Scientist: The target is a bacterial DUF5683 domain-containing protein, and the starting design is a 93-residue minibinder.

Target sequence: MLIIFLSLDTLNYKSPKKSVLLSTLIPGGGQFYNEKMLKGFIISSIDISSFSLFLYNTYKYNTTKQENYYWSSISYFIAFFAIKMFSIVDAYIDSKMINAKRSKEKIEKNIKETIY

Starting design: LIIIIIKKIIKHYRIFLIIFIIKIIKYIKELEKLEEFDKKVQKKIKKFYKKAPKANNKKDKKKIKKKAEELQELLKELREIIKEIRALLLILL

Here is the predicted structure of the unmutated complex.
């Protein structure tokens, strides 16, 4: 009985630390780890786009010295940082919410298996 | 030019803030559902403890008590997760 419960716990639970690491290293990685595919795709698109535009405008400023590229570069870096922080916090909370739902499901299964 | 860029940044920040607030409200609602579930399980455990003396034999009494203890252990795990989520949501507010 206890061994079966421990096996179910390890199979269904998400690690909040792992989801944070994945979102940090890979665009939308924590959302994909939490099985939130649509959210992960949207976040990854914004993350990649904002970082790419930051690099492009930085390069154009360094080659042309036009101030409009400098300010655009700063804008896209701020957007990149914002989406990265949002994705990390979102992944952390989602992992904890998934764990709570798995714990609830365990309790529901246990109740169904009783006579009462 | 510079003003236009700054206005774009502020506009995007507002959108993220709104999405973030909606997300927090959703999490609060989910937490309330979990707390209601906790109360329902507590009532079930109390019913098991009341039914144990009414069982026809001692073997059935032990089974009912053991089941109630198993539910209490599972509920303890859920309560720890709820406590962690509640603390996190308070920090974010």
């Amino acid at each position: 009985m206890l061994i079966i419960f421990l096996s179910l716990d390890t199979l269904n639970y998400k690690s909040p630390k792992k989801s944070v690491l994945l979102s940090t290293l890979i665009p939308g990685g924590g959302q994909f780890y939490n099985e939130k595919m649509l959210k992960g795709f949207i976040i990854s698109s914004i993350d990649i786009s904002s970082f790419s535009l930051f690099l492009y405008n930085t390069y154009k400023y360094n080659t042309t010295k036009q101030e409009n590229y400098y300010w655009s570069s700063i804008s896209y870096f701020i957007a990149f940082f914002a989406i990265k922080m949002f994705s990390i916090v979102d992944a952390y909370i989602d992992s904890k919410m998934i764990n709570a739902k798995r714990s609830k499901e365990k309790i529901e299964k246990n109740i169904k298996e009783t006579i009462y | 030019l510079i003003i236009i860029i700054i206005k774009k940044i502020i506009k995007h920040y507002r959108i993220f803030l709104i999405i973030f607030i909606i997300k927090i409200i959703k999490y609060i609602k989910e937490l309330e559902k979990l707390e209601e579930f906790d109360k329902k399980v507590q009532k079930k455990i109390k019913k098991f403890y009341k039914k144990a003396p009414k069982a026809n034999n001692k073997k059935d009494k032990k089974k009912i008590k053991k089941k109630a203890e198993e539910l209490q252990e599972l509920l303890k795990e859920l309560r720890e997760i709820i406590k962690e989520i509640r603390a996190l949501l308070l920090i974010l507010l």

How does the design sit?

Colleague: Every structure and binding effect we discuss is computed; none is measured. Two binder helices lie along a largely helical stretch of the target. The first runs from target Trp71 past Phe86 and Met97 to Thr114. The second runs back toward target Val89, forming salt bridges with target Lys106 and Lys96.

Scientist: Take the binder mutant Lys67Arg + Ile81Met. Lys67 rests against target Asn110 and Thr114, and Ile81 against target Asn99 and Ala100.

Colleague: It ranks about level with the start, which remains the working design. Arg67 keeps only Thr114, while Met81 additionally reaches target Tyr13 and Ser103. Both sites seem to tolerate a long, flexible side chain.

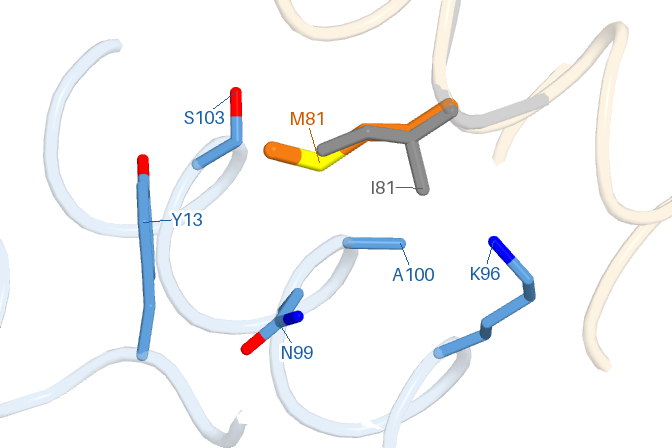
Ile81Met near target Tyr13, Asn99, Ala100 and Ser103, with the old side chain gray, the new one orange and target residues blue. Dashes in these pictures mark polar contacts in a single prediction; the discussion ignores those that don't recur across predictions.

Scientist: What about Phe37Asp + Leu71Ile + Glu77Tyr? Phe37 covers target Lys104, Ile107 and Glu108, and Leu71 meets Asn110 and Ile111. Glu77 hydrogen-bonds to target Tyr13 and pairs with Lys106.

Colleague: Computed binding goes down, and the binder shifts position. Asp37 forms a salt bridge with Lys104 but leaves Ile107, Ile71 loses Ile111, and Tyr77 trades its salt bridge for a hydrogen bond to target Asn99. The new polar contacts may not repay the lost hydrophobic cover.

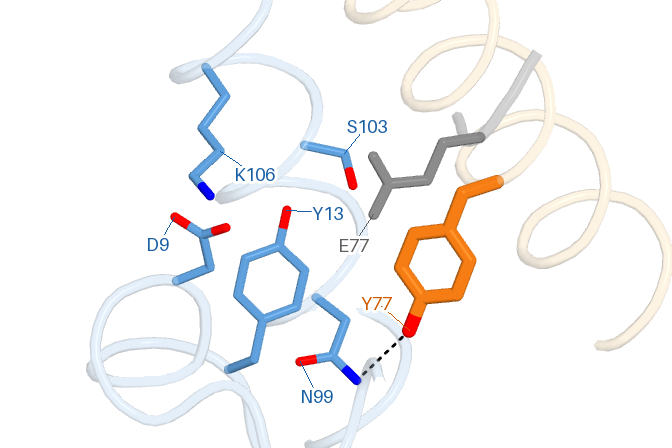
Glu77Tyr with target Tyr13, Asn99, Ser103 and Lys106.

Scientist: And Phe37Met + Lys67Gln + Leu74Asn + Glu84Asp? Besides changing positions 37 and 67, this replaces Leu74, against target Lys106, Ile107 and Asn110, and Glu84, paired with target Lys96.

Colleague: It is far inferior by the score. The prediction cannot place the binder reliably, so there are no new contacts to interpret. Trimming several interface side chains at once may remove too much support.

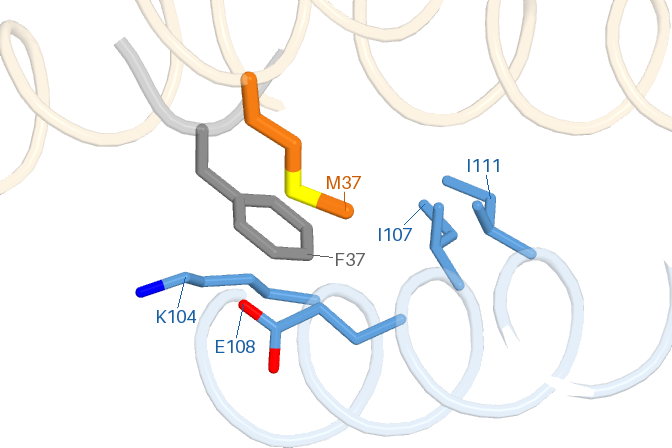
Phe37Met with target Lys104, Ile107, Glu108 and Ile111.

Scientist: How does Ile5Leu + Phe48Leu + Glu77Asp fare? Ile5 touches target Trp71, Phe48 touches Thr114, and Glu77 has its links to target Tyr13 and Lys106.

Colleague: Predicted binding is essentially unchanged, so the start stays. Leu5 keeps Trp71, Leu48 loses contact, and the shorter Asp77 only grazes target Ser103. Apparently neither the ring at 48 nor Glu77's polar links are indispensable.

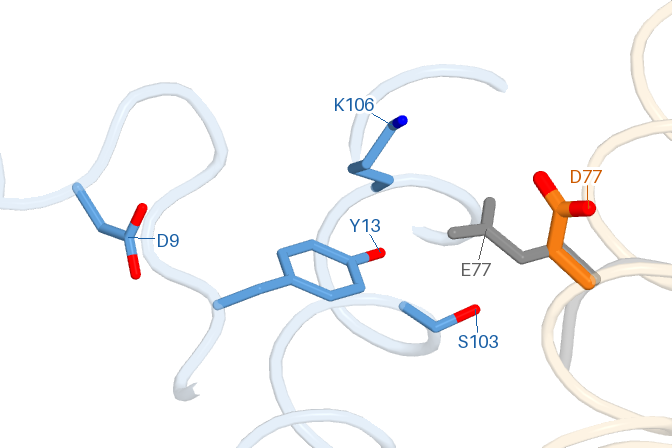
Glu77Asp with target Tyr13, Ser103 and Lys106.

Scientist: Consider Ile64Arg + Ile81Leu + Leu88Ala. Ile64 is off the interface, Ile81 meets target Asn99 and Ala100, and Leu88 lies against Tyr92 and Ile93.

Colleague: That mutant ranks worse. Arg64 stays clear of the target, Leu81 keeps the same partners, and Ala88 retains only Tyr92. Alanine may offer too little there, though either companion mutation could be responsible.

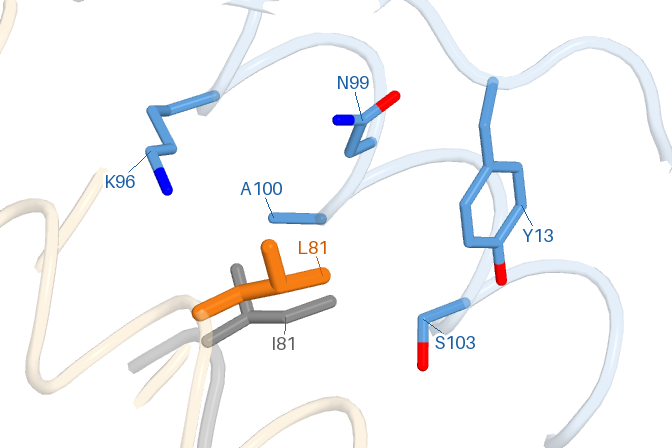
Ile81Leu with target Lys96, Asn99, Ala100 and Ser103.

Scientist: What happens with Tyr27Asn + Leu74Gln? Tyr27 contacts target Ile93 and Met97 and hydrogen-bonds to Asp94. Leu74 sits by target Lys106, Ile107 and Asn110.

Colleague: Predicted binding is stronger, and this becomes the working design. Gln74 keeps leucine's partners and adds a hydrogen bond to Asn110, so its amide seems suited to this partly polar patch. Asn27 keeps only Met97, while binder Lys23 gains Ile93 and a salt bridge with Asp94, perhaps using the vacated space. Either mutation could supply the gain.

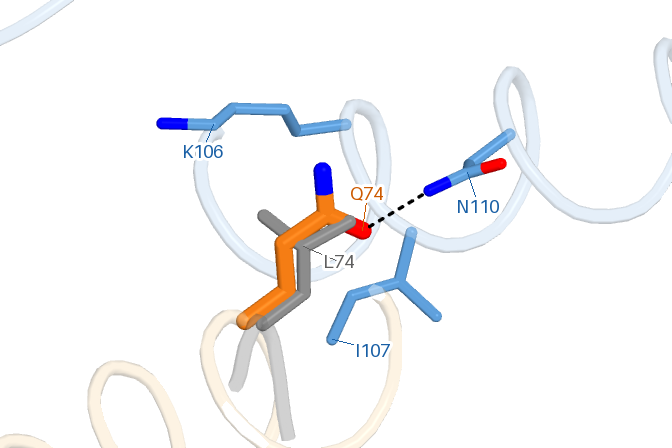
Leu74Gln with target Lys106, Ile107 and Asn110.

Scientist: On that background, what of Phe37Asn + Ile85Trp? Phe37 still spans target Lys104, Ile107 and Glu108, and Ile85 lies against Lys96 and Met97.

Colleague: Computed binding drops sharply. Asn37 merely brushes Glu108, and Trp85 meets target Ala100 and Lys101 instead. Binder Val41 also loses Ile107. Removing one ring and forcing in another probably disturbs the fit along the target helix.

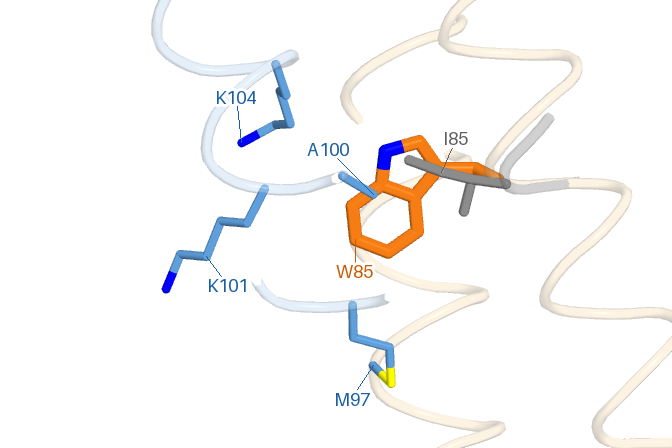
Ile85Trp with target Met97, Ala100, Lys101 and Lys104, the old binder overlaid on the new pose.

Scientist: And Leu1His + Tyr13Ile + Ile64Leu? Leu1 touches target Trp71, while the binder's own Tyr13 and Ile64 have no lasting contact.

Colleague: It is superior by the score and is carried forward. None of the new residues holds onto the target, so the contacts do not explain the gain.

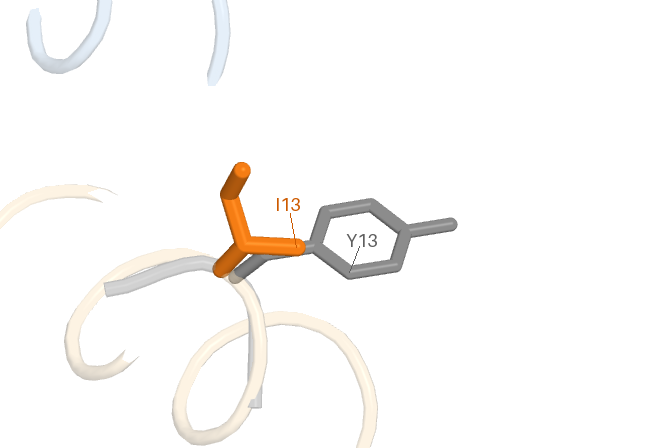
Tyr13Ile on the binder, with no target residue near enough to draw.

Scientist: What about His12Met + Ile21Lys? Neither old residue consistently reaches the target.

Colleague: Computed binding goes up, making this the working design. Met12 settles against target Ile78 and Ala79, a nonpolar patch that plausibly suits methionine, although binder Leu88 and Leu92 lose contacts with target Ile93 and Val89. Lys21 stays off the interface but may also contribute.

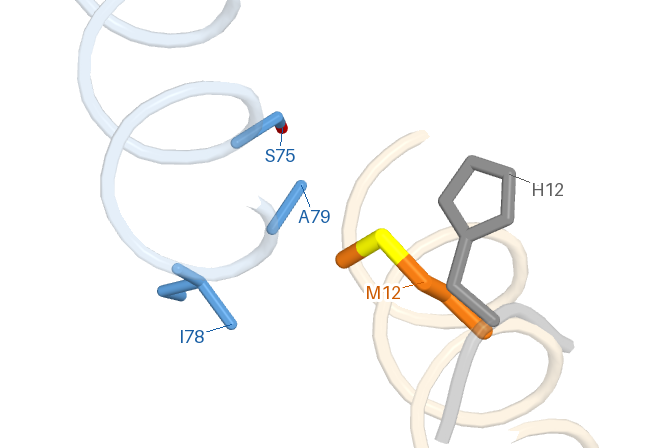
His12Met with target Ser75, Ile78 and Ala79.

Scientist: Take Lys23Tyr + Leu71Ala. Lys23 touches target Ile93 and pairs with Asp90 and Asp94, but sits near the like-charged Lys39. Leu71 contacts target Asn110 and Ile111.

Colleague: The ranking hardly moves, and the working design stands. Tyr23 lies against target Phe86 and hydrogen-bonds to Asp90, while Ala71 just skims Asn110. Ring contact and relief from repulsion may balance the lost salt bridges and packing.

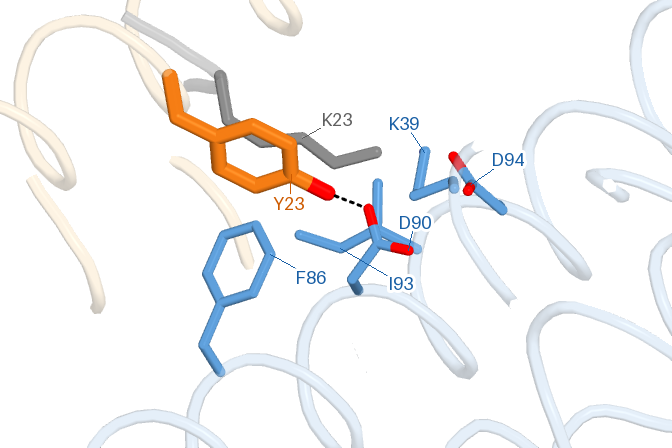
Lys23Tyr with target Lys39, Phe86, Asp90, Ile93 and Asp94.

Scientist: How about Lys44Gly + Leu88Asp? Lys44 leans on target Ile111, and Leu88 on Tyr92.

Colleague: Predicted binding is about the same, so neither is kept. Gly44 loses contact, whereas Asp88 hydrogen-bonds to Tyr92 and pairs with target Lys96. An acid appears to fit there, though any benefit could be masked by the glycine, which tends to destabilize helices.

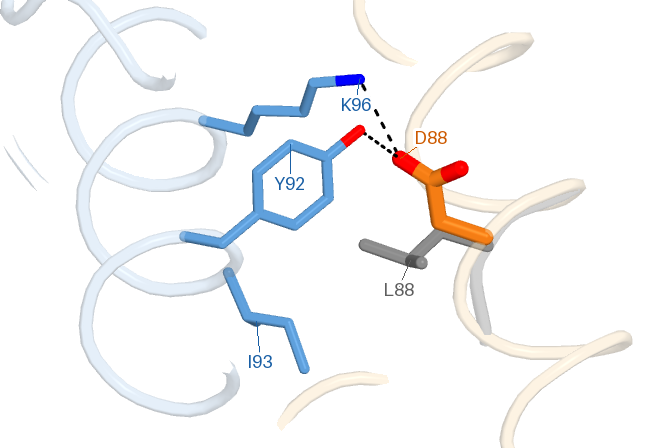
Leu88Asp with target Tyr92, Ile93 and Lys96.

Scientist: And Phe37Leu + Lys63Ala + Lys67Tyr? Phe37 has its usual partners, Lys63 grazes target Tyr116, and Lys67 hydrogen-bonds to target Asn110 and touches Thr114.

Colleague: Predicted binding is weaker. Leu37 reaches only target Lys104, Ala63 makes no contact, and Tyr67 touches Asn110 and Thr114 without the hydrogen bonds. Binder Val41 loses target Ile107 too, so reduced cover of that isoleucine is a plausible cost.

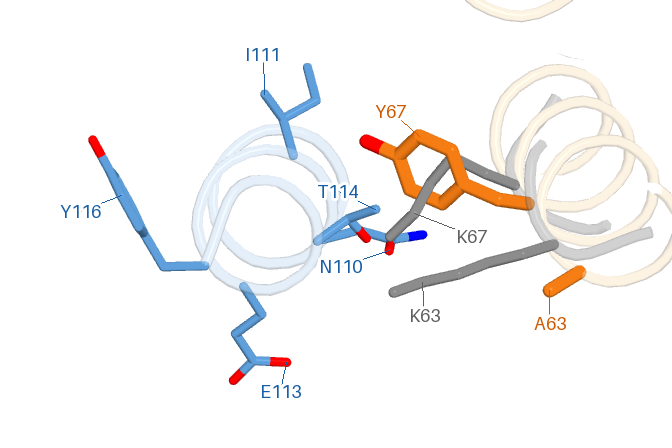
Lys67Tyr + Lys63Ala with target Asn110, Thr114 and Tyr116.

Scientist: What of Asn27His + Leu78Ala + Ile81Leu? Asn27 now meets target Ile93 and Met97. Leu78 sits among target Ala100, Ser103 and Ile107, and Ile81 by Asn99 and Ala100.

Colleague: This ranks far worse. His27 keeps its partners, but Ala78 scarcely reaches Ser103 and Ile107, and Leu81 loses Ala100. Binder Glu77's polar links also vanish. I suspect a gap opens in the middle of the interface.

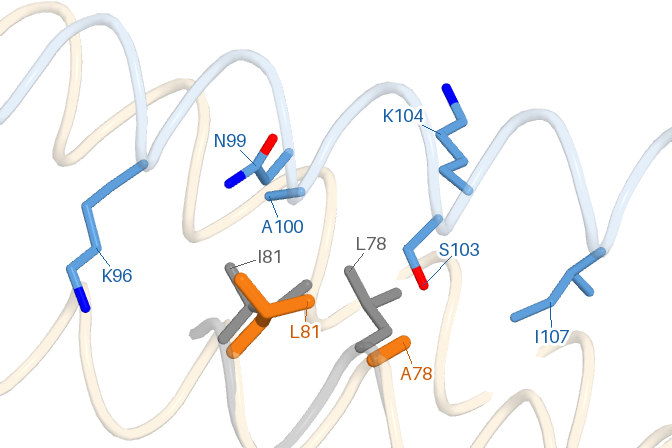
Ile81Leu + Leu78Ala with target Asn99, Ala100, Ser103 and Ile107.

Scientist: Consider Asn27Trp + Phe37Tyr + Gln74His. Asn27 and Phe37 sit as before, and Gln74 touches target Ile107 and hydrogen-bonds to Asn110.

Colleague: It is inferior by the score. Trp27 adds target Asp90 and a hydrogen bond to Asp94, Tyr37 keeps phenylalanine's partners, and His74 loses the hydrogen bond. Binder Phe16, Ile19 and Lys23 each lose a contact, so bulk at 27 may displace the first helix.

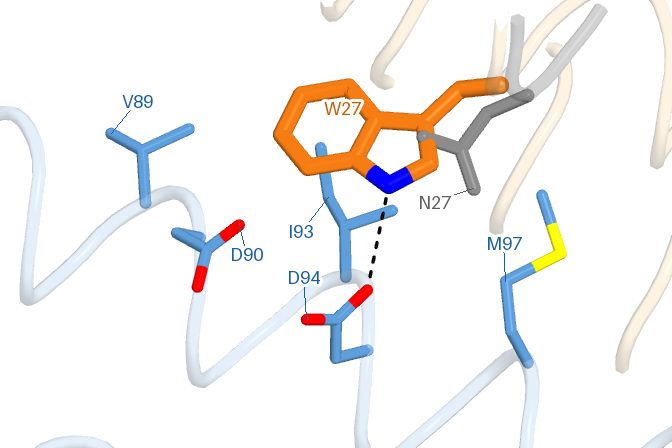
Asn27Trp with target Asp90, Ile93, Asp94 and Met97.

Scientist: What happens with Lys23Tyr + Phe48Ile + Lys67Arg + Leu88Asp? Lys23 pairs with target Asp90 and Asp94, Phe48 brushes Thr114, Lys67 bonds to Asn110, and Leu88 touches Tyr92.

Colleague: The mutant ranks better and takes over as the working design. Tyr23 meets target Phe86 and hydrogen-bonds to Asp90, Arg67 hydrogen-bonds to Thr114, Asp88 pairs with Lys96, and Ile48 is out of contact. Binder Phe16 also gains target Phe86, and Leu89 gains Ile93. Three of these mutations appear earlier in neutral mutants, so the benefit may depend on their combination.

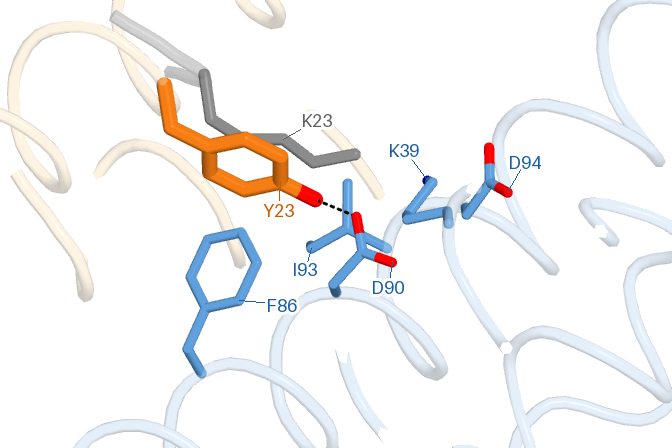
Lys23Tyr with target Lys39, Phe86, Asp90, Ile93 and Asp94.

Scientist: And Leu17Asn + Pro53Lys + Asn56Lys + Leu92Met? Only Leu92 contacts the target, at Ile93.

Colleague: Computed binding holds steady, and nothing is carried forward. Met92 adds target Val89, while binder Met12 loses Ile78. The other substitutions remain off the interface, which may explain why they are tolerated.

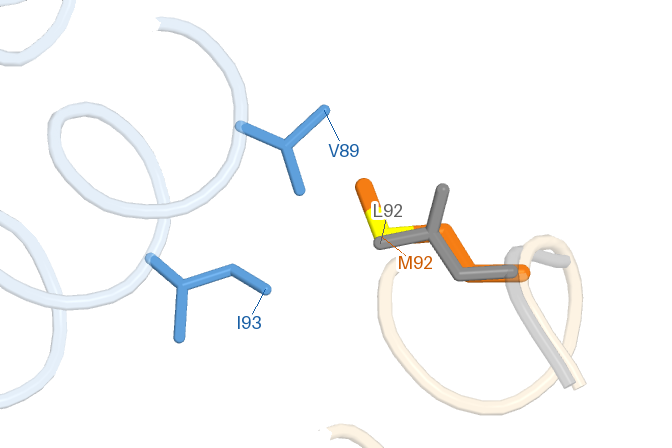
Leu92Met with target Val89 and Ile93.

Scientist: How does Ile13Met + Glu30Val + Gln74Met + Leu78Phe do? Binder Ile13 grazes target Ile78, and Glu30 touches Met97. Gln74 bonds to target Asn110, and binder Leu78 meets Ala100, Ser103 and Ile107.

Colleague: It ties, roughly, with the working design, which stays. Met13 makes no contact, Val30 keeps Met97, Met74 lies against target Lys106, Ile107 and Asn110, and Phe78 exchanges Ala100 for Lys104. Position 78 seems to accept a larger hydrophobe, and the hydrogen bond at 74 looks replaceable.

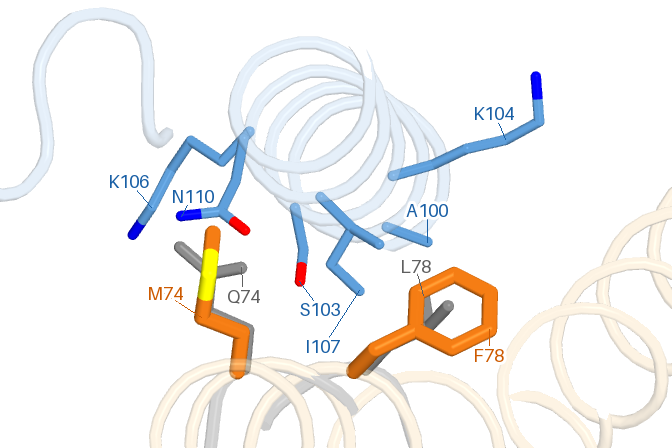
Leu78Phe + Gln74Met with target Ser103, Lys104, Lys106, Ile107 and Asn110.

Scientist: What about Ile3Pro + Ile9Gln + Leu71Ala? Ile3 is off the interface, Ile9 touches target Trp71, and binder Leu71 touches Asn110.

Colleague: There is no real change by the score, so these are set aside. Pro3 stays out of contact, Gln9 hydrogen-bonds to target Ser75 and meets Ile78, and Ala71 only skims Asn110 and Ile111. Alanine at 71 again accompanies a neutral result, suggesting that bulk there is optional.

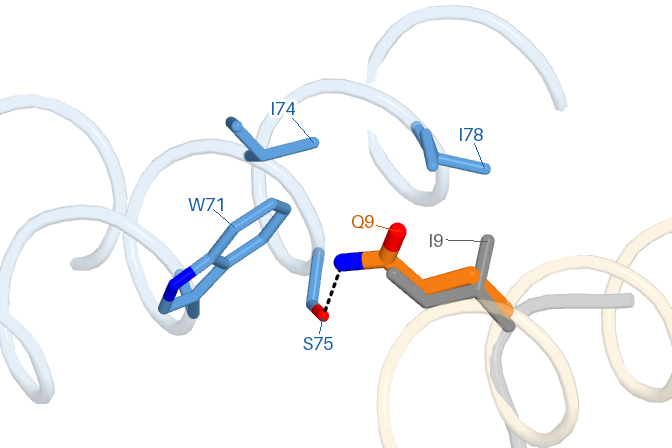
Ile9Gln with target Trp71, Ile74, Ser75 and Ile78.

Scientist: And Asn27Gln + Glu70Ser + Leu78Lys + Asp88Glu? Asn27 lightly touches target Ile93 and Met97, and Glu70 brushes Asn110. Leu78 sits as before, and Asp88 pairs with target Lys96.

Colleague: Computed binding goes down. Gln27 meets Ile93, Ser70 hydrogen-bonds to Asn110, and Glu88 keeps the salt bridge while bonding to target Tyr92. Lys78 leaves target Ala100 and lies against Ser103, Lys104 and Ile107. A positive charge beside that lysine and isoleucine may outweigh the added hydrogen bonds.

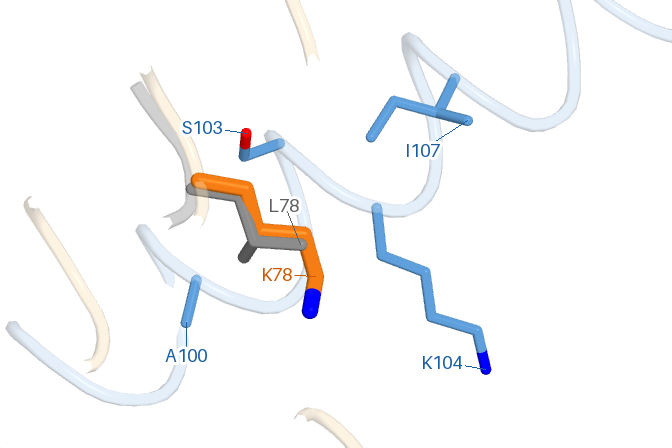
Leu78Lys with target Ala100, Ser103, Lys104 and Ile107.

Scientist: Which design comes out best overall?

Colleague: The working design formed by adding Lys23Tyr + Phe48Ile + Lys67Arg + Leu88Asp. It also carries Tyr27Asn + Leu74Gln, Leu1His + Tyr13Ile + Ile64Leu, and His12Met + Ile21Lys. It ranks far better than the start, with a confidently predicted interface.

Final design: HIIIIIKKIIKMIRIFLIIFKIYIIKNIKELEKLEEFDKKVQKKIKKIYKKAPKANNKKDKKKLKKRAEELQEQLKELREIIKEIRADLLILL

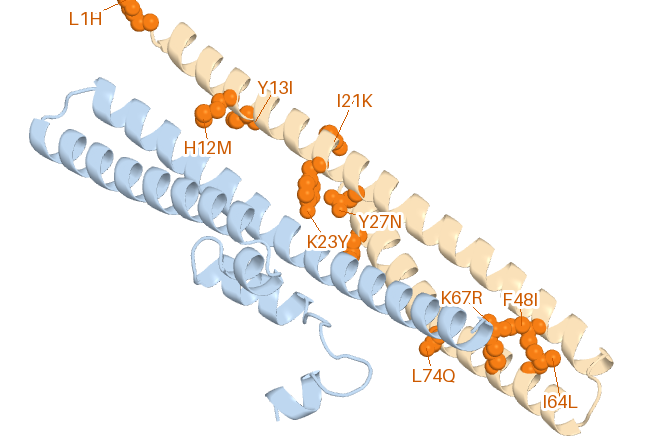
The whole final complex, target pale blue and binder pale orange, with side chains that differ from the start as orange spheres.

Scientist: So what does this target want from a binder?

Colleague: The predictions favor hydrophobic cover along its helical face, though the mutations always come in groups, so individual roles are inferred. Binder Phe37 and a sizeable nonpolar residue at 78 cover target Ile107, and every mutant replacing Phe37 ranks worse, even with tyrosine. Binder Ile81 and Ile85 cover the stretch from target Lys96 to Ala100. Farther along, binder Met12 meets target Ile78, and binder Phe16 and Tyr23 meet target Phe86.

Around that core, the predictions favor polar side chains with matching partners: Tyr23's hydroxyl for target Asp90, Gln74 for Asn110, Arg67 for Thr114, and acids at 84 and 88 for Lys96. Small asparagine is favored at binder position 27, while 48 and 71 appear forgiving. The changes to avoid, as predicted, are losing Phe37, putting alanine or lysine at 78, placing tryptophan at 27 or 85, and giving up central packing for extra hydrogen bonds or salt bridges.